# Antibody Fv design against UPF0102 protein CH330_03740

The target is CH330_03740, a UPF0102 family protein from the bacterial division WOR-3. The site is a helical surface rich in lysine and arginine, with neighboring loops and a hydrophobic patch where helix meets strand.

Target sequence: MNRKAVGQKGEQLACDFLKEKGYRILDRNHRSRLGEIDIVCNDSGAIVFVEVKTRTSNRFGLPAESVGPQKQKRLRRLAQEYLITHQLEQCDVRFDVLSIMLSSEPPAIEHIYGAF

Starting Fv: VH: EVQLVESGGGLVQPGGSLRLSCAASGFTGSNQNMHWVRQAPGKGLEWVGAIYPPSGSTNYADSVKGRFTISADTSKNTAYLQMNSLRAEDTAVYYCAREIKSLFKGTLAYWGQGTLVTVSS VL: DIQMTQSPSSLSASVGDRVTITCRASQVIDYDLAWYQQKPGKAPKLLIYADDFLQSGVPSRFSGSGSGTDFTLTISSLQPEDFATYYCQQFENGRLTFGQGTKVEIK

Computed backbone of the complex, before any changes:
Amino acid sequence: MNRKAVGQKGEQLACDFLKEKGYRILDRNHRSRLGEIDIVCNDSGAIVFVEVKTRTSNRFGLPAESVGPQKQKRLRRLAQEYLITHQLEQCDVRFDVLSIMLSSEPPAIEHIYGAF
Amino acid sequence: EVQLVESGGGLVQPGGSLRLSCAASGFTGSNQNMHWVRQAPGKGLEWVGAIYPPSGSTNYADSVKGRFTISADTSKNTAYLQMNSLRAEDTAVYYCAREIKSLFKGTLAYWGQGTLVTVSS
Amino acid sequence: DIQMTQSPSSLSASVGDRVTITCRASQVIDYDLAWYQQKPGKAPKLLIYADDFLQSGVPSRFSGSGSGTDFTLTISSLQPEDFATYYCQQFENGRLTFGQGTKVEIK
């Protein structure tokens, strides 16, 4: 499975997982001049921006990792642009990470609530 | 309607103490960092310090470290600035300010009206 | 601490002029630069955050630009209500620093 297909599978698993938790998916693979957001969803009125990290092997295997400072900055700027464009500036905002190990059966999913 | 209101300013002698309060109202959702910023008459803005109310973690400007203490009472949505060993150069209008939502640290979107502290013999 | 140096300290301009204020950090800053406007007797007002995002309710004639150590606030067509003092501000490692301010006066 190539890296693109791995990422697409991981993002689909992430969406399914979030829906089962009762989140409402608002957008997937949102793109702008500032970059891309993997998933945008609503959790009880909060707008949640989700970074999906997908792995196919545990031999490189660090546990689910934090998003680095530069990526956090890009995600915050993308999130602000999203909120303005959709007139959601008054909503609470949260950033989550979903770490997905595809080599597990079933795939192992770790949800890091409010990762940053 | 969101509001920050400072109180506790006044006239105090050098070496004295004074406690300022910053009452927050109308804010919903998450706690954000609270800051104290001062402005001496005719001068620019000077950061004094900040507190993250949930943990009580604080930072201070070097000019006030060891003399000033910031605290918070989350049950009252109030932050405090305890000022000890006051000096004439501490004379200023003291503002409290609250950060914008969790998107951007250090961005002071909400400000109170300020309270005047005068340190003079 | 990171020092923020504004230029100029003051300027005189006419209504309709393009005004540019600069702010230089003593080192590269990773997090966001903000700009504030302050009128006499009033608390500061946030204009620009995250280097170039316009705060809600701020007129579009205000814009921010720059990165690294050099940042600029531009007023594309100065209006009578824009005569005020402007401050840049950075936040890094839990500590906050303002520039010394730039007073914009009507000519």

Numbering is sequential along each chain and follows no antibody scheme. Binder residues are marked VH or VL, and unmarked residues belong to the target. All structures and effects described here are computed, and none has been confirmed by experiment.

In the starting model, CDR-H3 places VH Leu103 against target Gln80, Leu83, Val93 and Phe95, and VH Phe104 against Arg76, Arg77 and Gln80. VH Lys101 hydrogen bonds to the backbone of Glu89 and Gln90. VL Tyr49 and VL Phe53 also meet Gln80, while VL Asp51 and VL Asp52 form salt bridges with Lys73 and Arg77, respectively. Each trial is built on, and compared with, the best design so far, called the working design.

## Trial 1: VL F53T

VL F53T, in CDR-L2, is expected to reduce affinity. The phenylalanine lies against Arg77 and Gln80, and a short, β-branched threonine may be unable to cover them. The variant cannot be placed reliably on the target, so its contacts are unknown. The mutation is dropped.

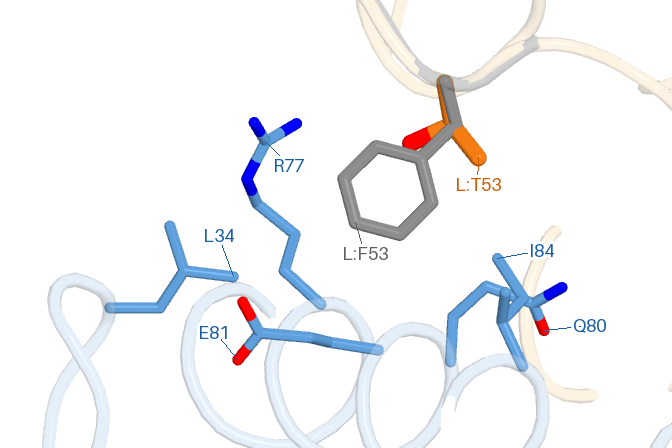
VL F53T, overlaid on the earlier pose near Arg77, Gln80 and Ile84, with the old side chain gray, the new one orange and target residues blue. Throughout, dashed lines are the polar contacts of just the one model drawn; a bond that most other predictions lack is treated as absent in the text.

## Trial 2: VL F53R

VL F53R leaves predicted affinity about the same. Arginine gives up the ring's packing on Arg77 and Gln80, only grazing Gln80 and Ile84, and the Fv shifts. VH Phe104 leaves Arg76 and Arg77, and VL Tyr49 loses its hydrogen bond to Gln80. In exchange, VH Tyr52 bonds to the Gly114 backbone, VH Lys105 meets Arg76 and VL Asp30 meets Lys73. These changes appear to cancel, and the starting design stays.

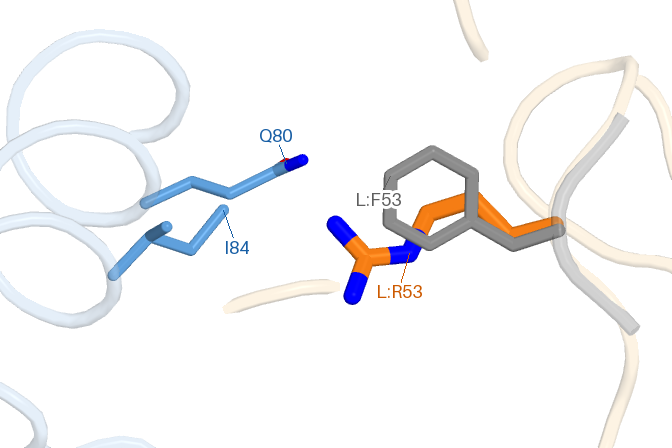
VL F53R beside Gln80 and Ile84, with the old binder overlaid on the new pose.

## Trial 3: VH F104L

In CDR-H3, VH F104L is computed to be unfavorable. The phenylalanine rests on Arg76, Arg77 and Gln80. Leucine is smaller and still hydrophobic, but the modelled complex is too uncertain to show why it fares worse in this background. The working design keeps the ring.

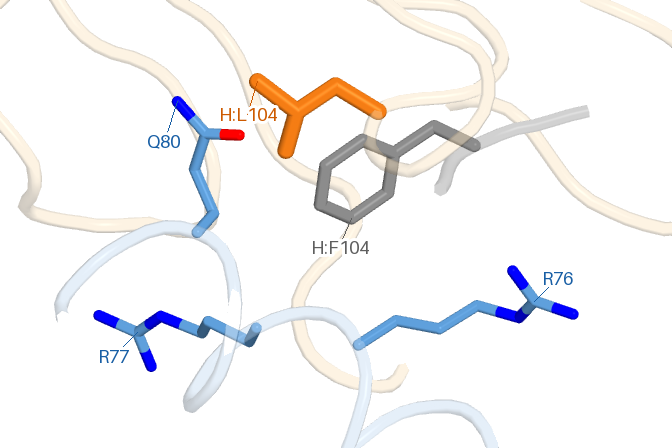
VH F104L with target Arg76, Arg77 and Gln80.

## Trial 4: VH L103P

VH L103P, one position earlier, is expected to enhance affinity. Proline retains the backbone hydrogen bond to Arg76 and the packing on Gln80, Leu83 and Phe95, while trading Val93 for packing against Arg76 and Ala79. Elsewhere, VL Tyr31 gains contact with Arg77, and the salt bridge from VL Asp51 to Lys73 is lost.

Proline restricts the backbone, so it may hold the loop in a shape that suits the helix while still offering nonpolar surface to the patch. It enters the working design.

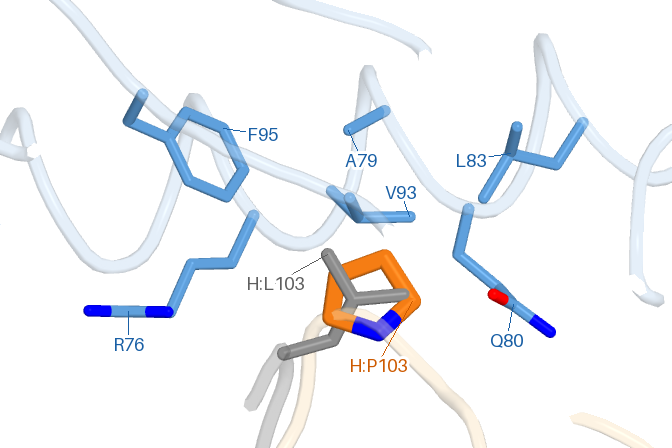
VH L103P among Arg76, Ala79, Gln80, Leu83, Val93 and Phe95.

## Trial 5: VH F104A, VL I29V and VL D52T

Together, VH F104A, VL I29V and VL D52T are computed to be roughly neutral. Alanine only brushes Arg76, where phenylalanine covers Arg76, Arg77 and Gln80. VL Val29 loses a marginal contact with Lys73, and VL Thr52 lacks the salt bridge to Arg77.

The Fv moves, breaking the bond from VL Tyr49 to Gln80 and taking VL Phe53 off Arg77. New contacts may compensate: VH Tyr52 hydrogen bonds to the Gly114 backbone, VH Ser102 bonds to Gln80, and VH Lys105 lies against Arg76. None of the mutations is kept.

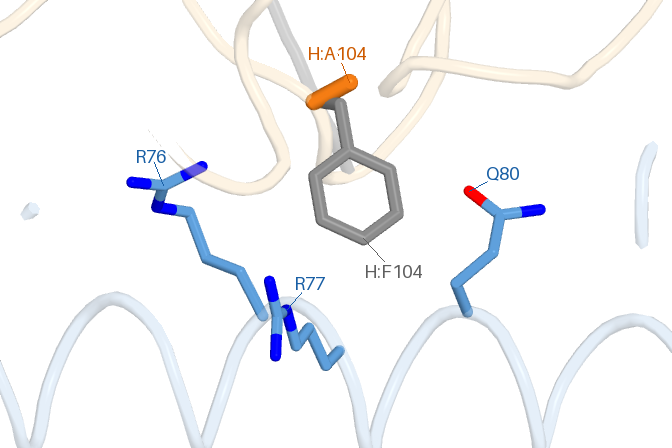
VH F104A next to Arg76, Arg77 and Gln80.

## Trial 6: VL Y31F

Little change in affinity is expected from VL Y31F in CDR-L1. Tyrosine packs against Lys73 and Arg77, and phenylalanine does the same while also reaching Arg74. The ring seems to do the work on these long side chains, with little help from the hydroxyl. The working design is unchanged.

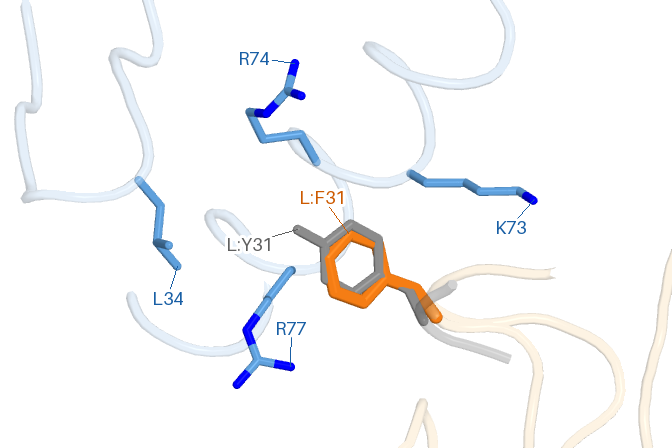
VL Y31F with Leu34, Lys73, Arg74 and Arg77.

## Trial 7: VL Y49D

The framework mutation VL Y49D is expected to reduce affinity sharply. Tyrosine both packs against Gln80 and hydrogen bonds to it, whereas the aspartate variant has no dependable binding geometry. Aspartate is probably too short to replace either interaction, and its charge would be costly to bury, even near a basic surface. Tyrosine stays.

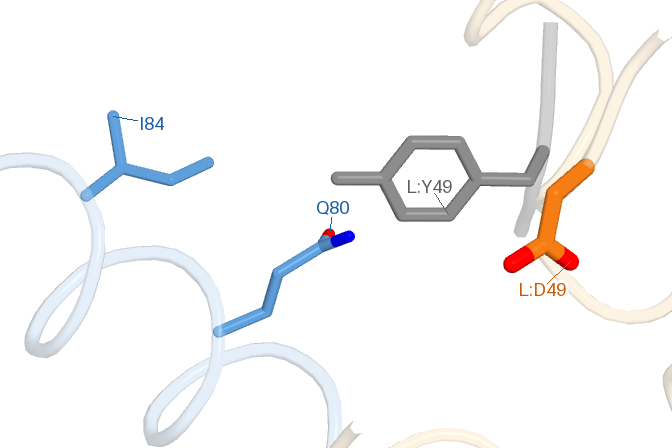
VL Y49D near Gln80 and Ile84.

## Trial 8: VL D51E

VL D51E, in CDR-L2, is computed to make no clear difference. The aspartate has no stable target contact in the working design, and the longer glutamate just reaches Arg77. Extending the charge yields no salt bridge, and the mutation is not adopted.

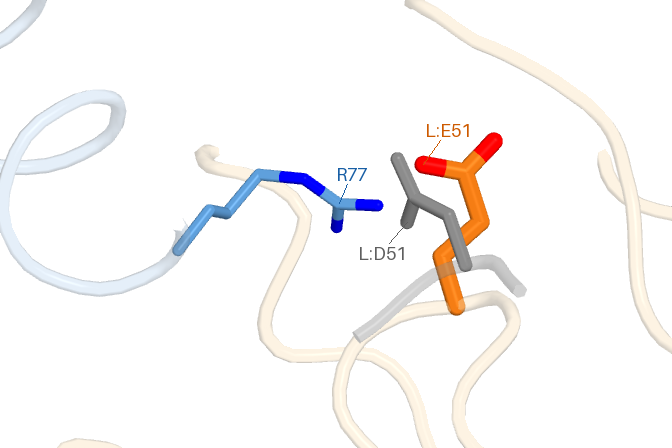
VL D51E and target Arg77.

## Trial 9: VH F104L

VH F104L, now beside VH Pro103, is computed to be favorable. Leucine covers the same residues as phenylalanine: Arg76, Arg77 and Gln80. The gains lie elsewhere, as VH Ser102 hydrogen bonds to Gln80 and VL Asp52 forms a salt bridge with Arg33.

The only difference from trial 3 is the neighboring proline, so the predicted effect of this mutation depends on that residue. A smaller side chain may let the stiffened loop settle more snugly. Leucine joins the working design.

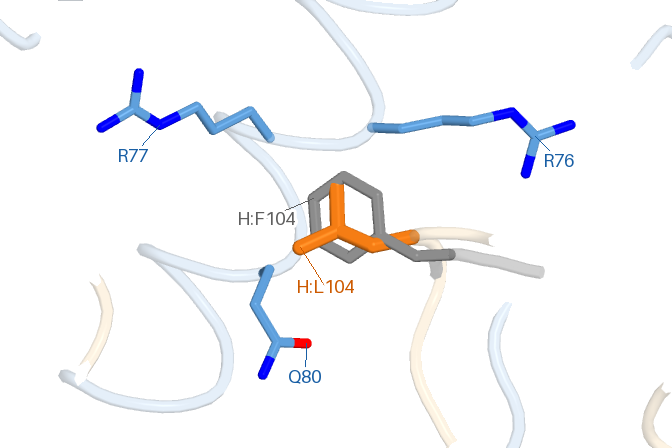
VH F104L against Arg76, Arg77 and Gln80.

## Trial 10: VH S102T

VH S102T, in CDR-H3, is expected to reduce affinity. Serine and threonine both hydrogen bond to Gln80, so the contacts do not explain the loss. The extra methyl group might crowd the loop or alter its backbone preference. Serine is retained.

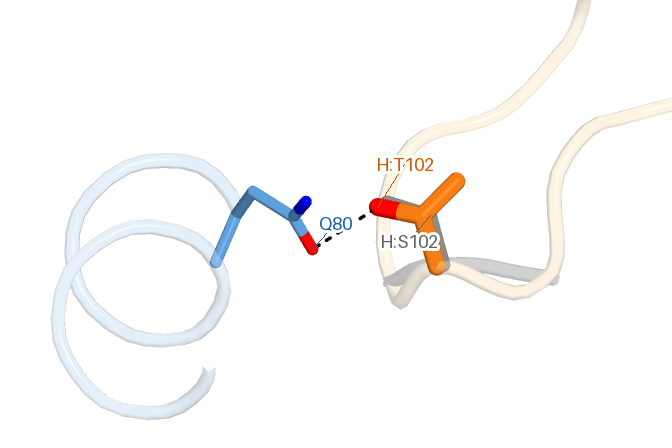
VH S102T beside Gln80.

## Trial 11: VL F53L

VL F53L is expected to enhance affinity. In the working design, the phenylalanine touches Arg77, Gln80 and Glu81, and leucine keeps Arg77 and Gln80 while leaving Glu81. Taken with the threonine and arginine variants, made in an earlier background, this suggests a preference for a hydrophobic side chain of moderate reach that need not be aromatic. The mutation is carried forward.

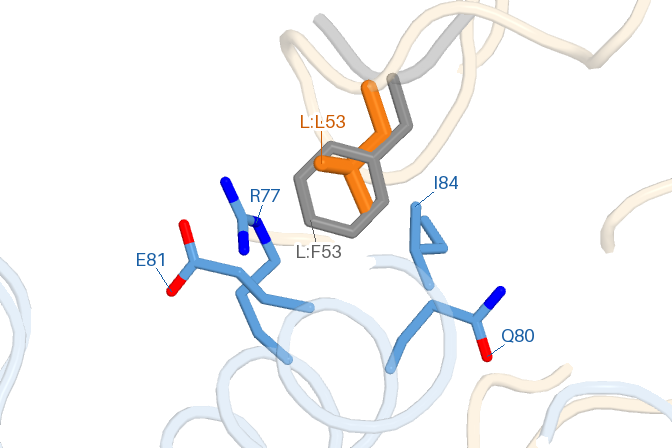
VL F53L with Arg77, Gln80, Glu81 and Ile84.

## Trial 12: VL Y31F, VL E92D and VL R95P

Combining VL Y31F with the CDR-L3 mutations VL E92D and VL R95P leaves computed affinity essentially level. VL Phe31 adds Leu34 to the tyrosine's contacts with Lys73, Arg74 and Arg77. The shorter VL Asp92 preserves the salt bridge to Lys73, and VL position 95 makes no lasting target contact before or after. The interface is much the same, and the set is not kept.

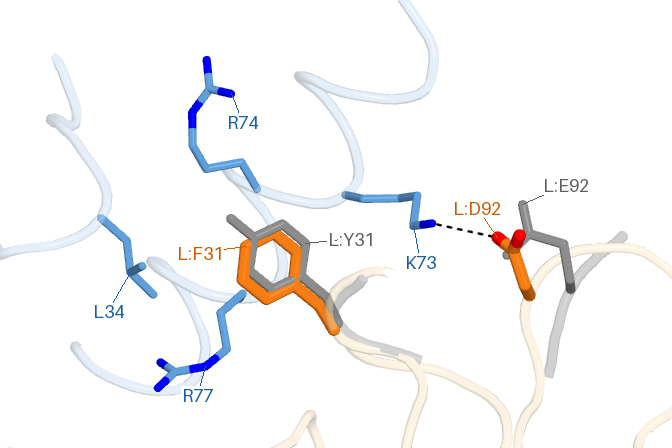
VL Y31F and VL E92D near Leu34, Lys73, Arg74 and Arg77.

## Trial 13: VL Y31F

On its own in the current working design, VL Y31F is computed to be neutral. The ring again picks up Leu34 while staying on Lys73, Arg74 and Arg77. An added contact evidently need not improve the prediction, and the working design stands.

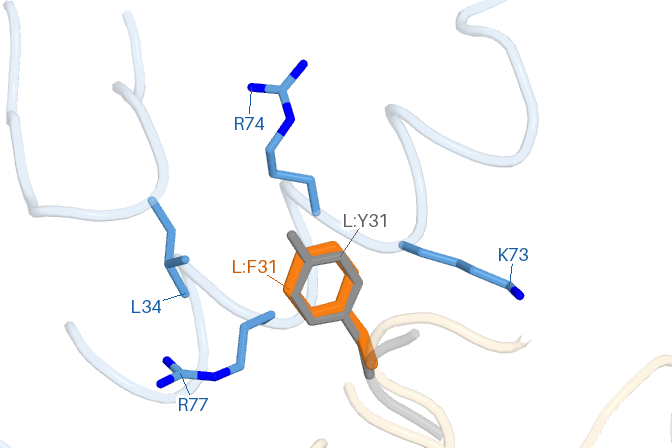
VL Y31F alongside Leu34, Lys73, Arg74 and Arg77.

## Trial 14: VH Q32Y, VL Y31F and VL L96W

The combination of VH Q32Y, VL Y31F and VL L96W is computed to be unfavorable. VL Phe31 gains Leu34 as before. Neither VH position 32 in CDR-H1 nor VL position 96 in CDR-L3 holds a target contact with its old or new residue.

Since VL Y31F alone is neutral, the loss probably involves one or both of the other mutations. Their bulk may disturb packing within the Fv, though the target contacts give no explanation. All are discarded.

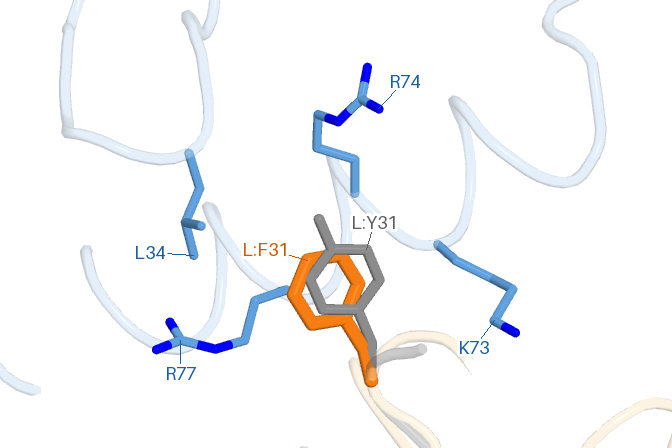
VL Y31F shown with Leu34, Lys73, Arg74 and Arg77.

## Trial 15: VL G94Y

VL G94Y, in CDR-L3, is expected to leave affinity about where it is. Neither glycine nor tyrosine engages the target consistently, so the position seems to tolerate a large ring without profiting from it. Glycine remains.

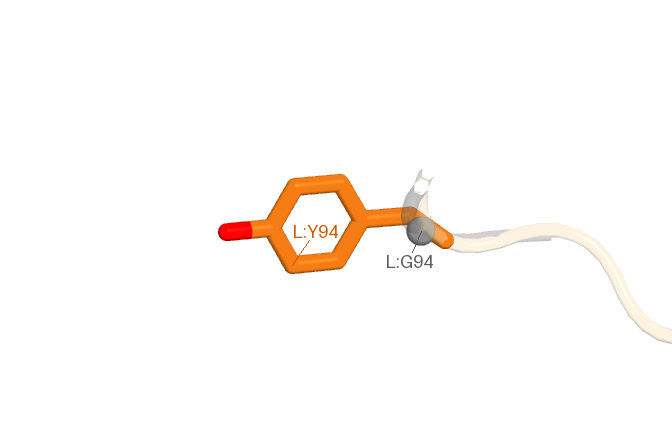
VL G94Y, with no target residue near enough to draw.

## Trial 16: VH T107I, VL Y31F and VL D32Q

As a group, VH T107I, VL Y31F and VL D32Q are expected to enhance affinity. In CDR-L1, VL Phe31 adds Leu34, and VL Gln32 packs against Lys73 in place of the aspartate's salt bridge. VH position 107, in CDR-H3, has no persistent target contact as threonine or isoleucine.

VL Y31F alone is neutral, which points to the other mutations or to their combination, but neither is tested separately. Isoleucine might support the loop, and glutamine might be easier to bury than a charge while VL Glu92 still pairs with Lys73. All three enter the working design.

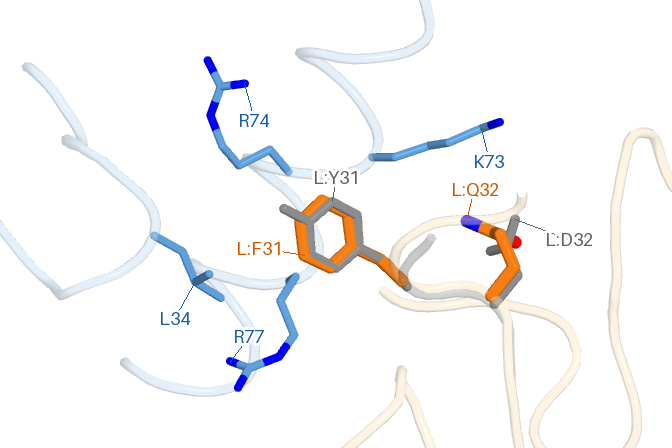
VL Y31F and VL D32Q with Leu34, Lys73, Arg74 and Arg77.

## Trial 17: VL D30G, VL Y49F and VL A50P

VL D30G, VL Y49F and VL A50P together are computed to be strongly unfavorable. VL position 30 only skims Lys73 either way. VL Phe49 lacks the hydroxyl that bonds to Gln80 and keeps only a faint contact there. VL Pro50 packs against Arg77, which alanine hardly reaches, and VH Pro103 loses a contact with Val93 that is present in the working design.

Losing the hold on Gln80 would fit trial 7, but proline could also distort CDR-L2 and glycine could loosen CDR-L1. No single mutation can be blamed, and the set is dropped.

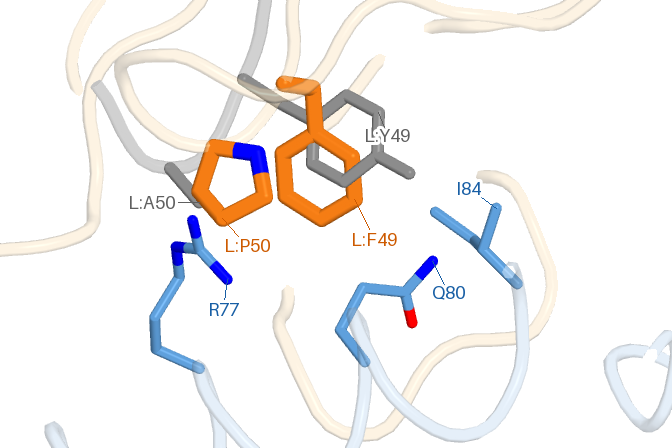
VL Y49F and VL A50P near Arg77, Gln80 and Ile84.

## Final design

The best design is that of trial 16, which is computed to be far more favorable than the start. It carries VH L103P, F104L and T107I, with VL Y31F, D32Q and F53L.

Final Fv: VH: EVQLVESGGGLVQPGGSLRLSCAASGFTGSNQNMHWVRQAPGKGLEWVGAIYPPSGSTNYADSVKGRFTISADTSKNTAYLQMNSLRAEDTAVYYCAREIKSPLKGILAYWGQGTLVTVSS VL: DIQMTQSPSSLSASVGDRVTITCRASQVIDFQLAWYQQKPGKAPKLLIYADDLLQSGVPSRFSGSGSGTDFTLTISSLQPEDFATYYCQQFENGRLTFGQGTKVEIK

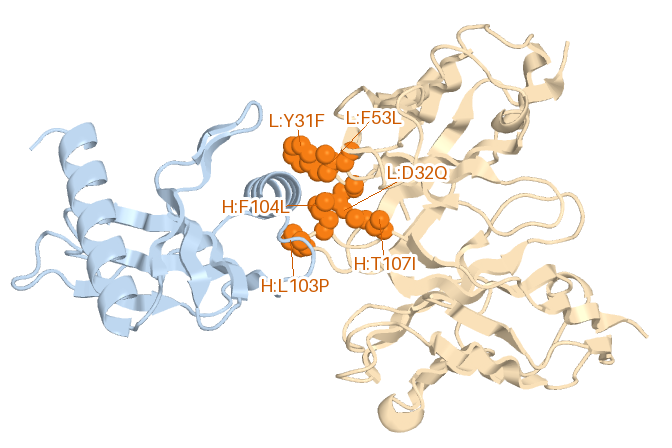
The final complex, with the target pale blue, the binder pale orange and side chains that differ from the start as orange spheres.

## What the predictions favor

CDR-H3 carries the hydrophobic center of the interface. The predictions favor proline at VH 103, against Ala79, Leu83, Val93 and Phe95, and leucine at VH 104 once that proline is present. Beside them, VH Lys101 bonds to the Gln90 backbone and pairs with Asp92.

Target Gln80 is the main polar anchor, hydrogen bonded by VH Ser102 and VL Tyr49 and flanked by leucines at VH 104 and VL 53. The basic residues are met by both charge and packing: VL Asp52 pairs with Arg33 and Arg77, an acid at VL 92 pairs with Lys73, and either tyrosine or phenylalanine at VL 31 lies across Lys73, Arg74 and Arg77. Not every salt bridge appears necessary, since those from VL 51 and VL 32 disappear in favorable steps.

The predictions disfavor threonine at VH 102 or VL 53, and the variant with bulky aromatics at both VH 32 and VL 96. The largest computed losses come in variants that replace VL Tyr49, alone or with other mutations, so this framework tyrosine is best kept.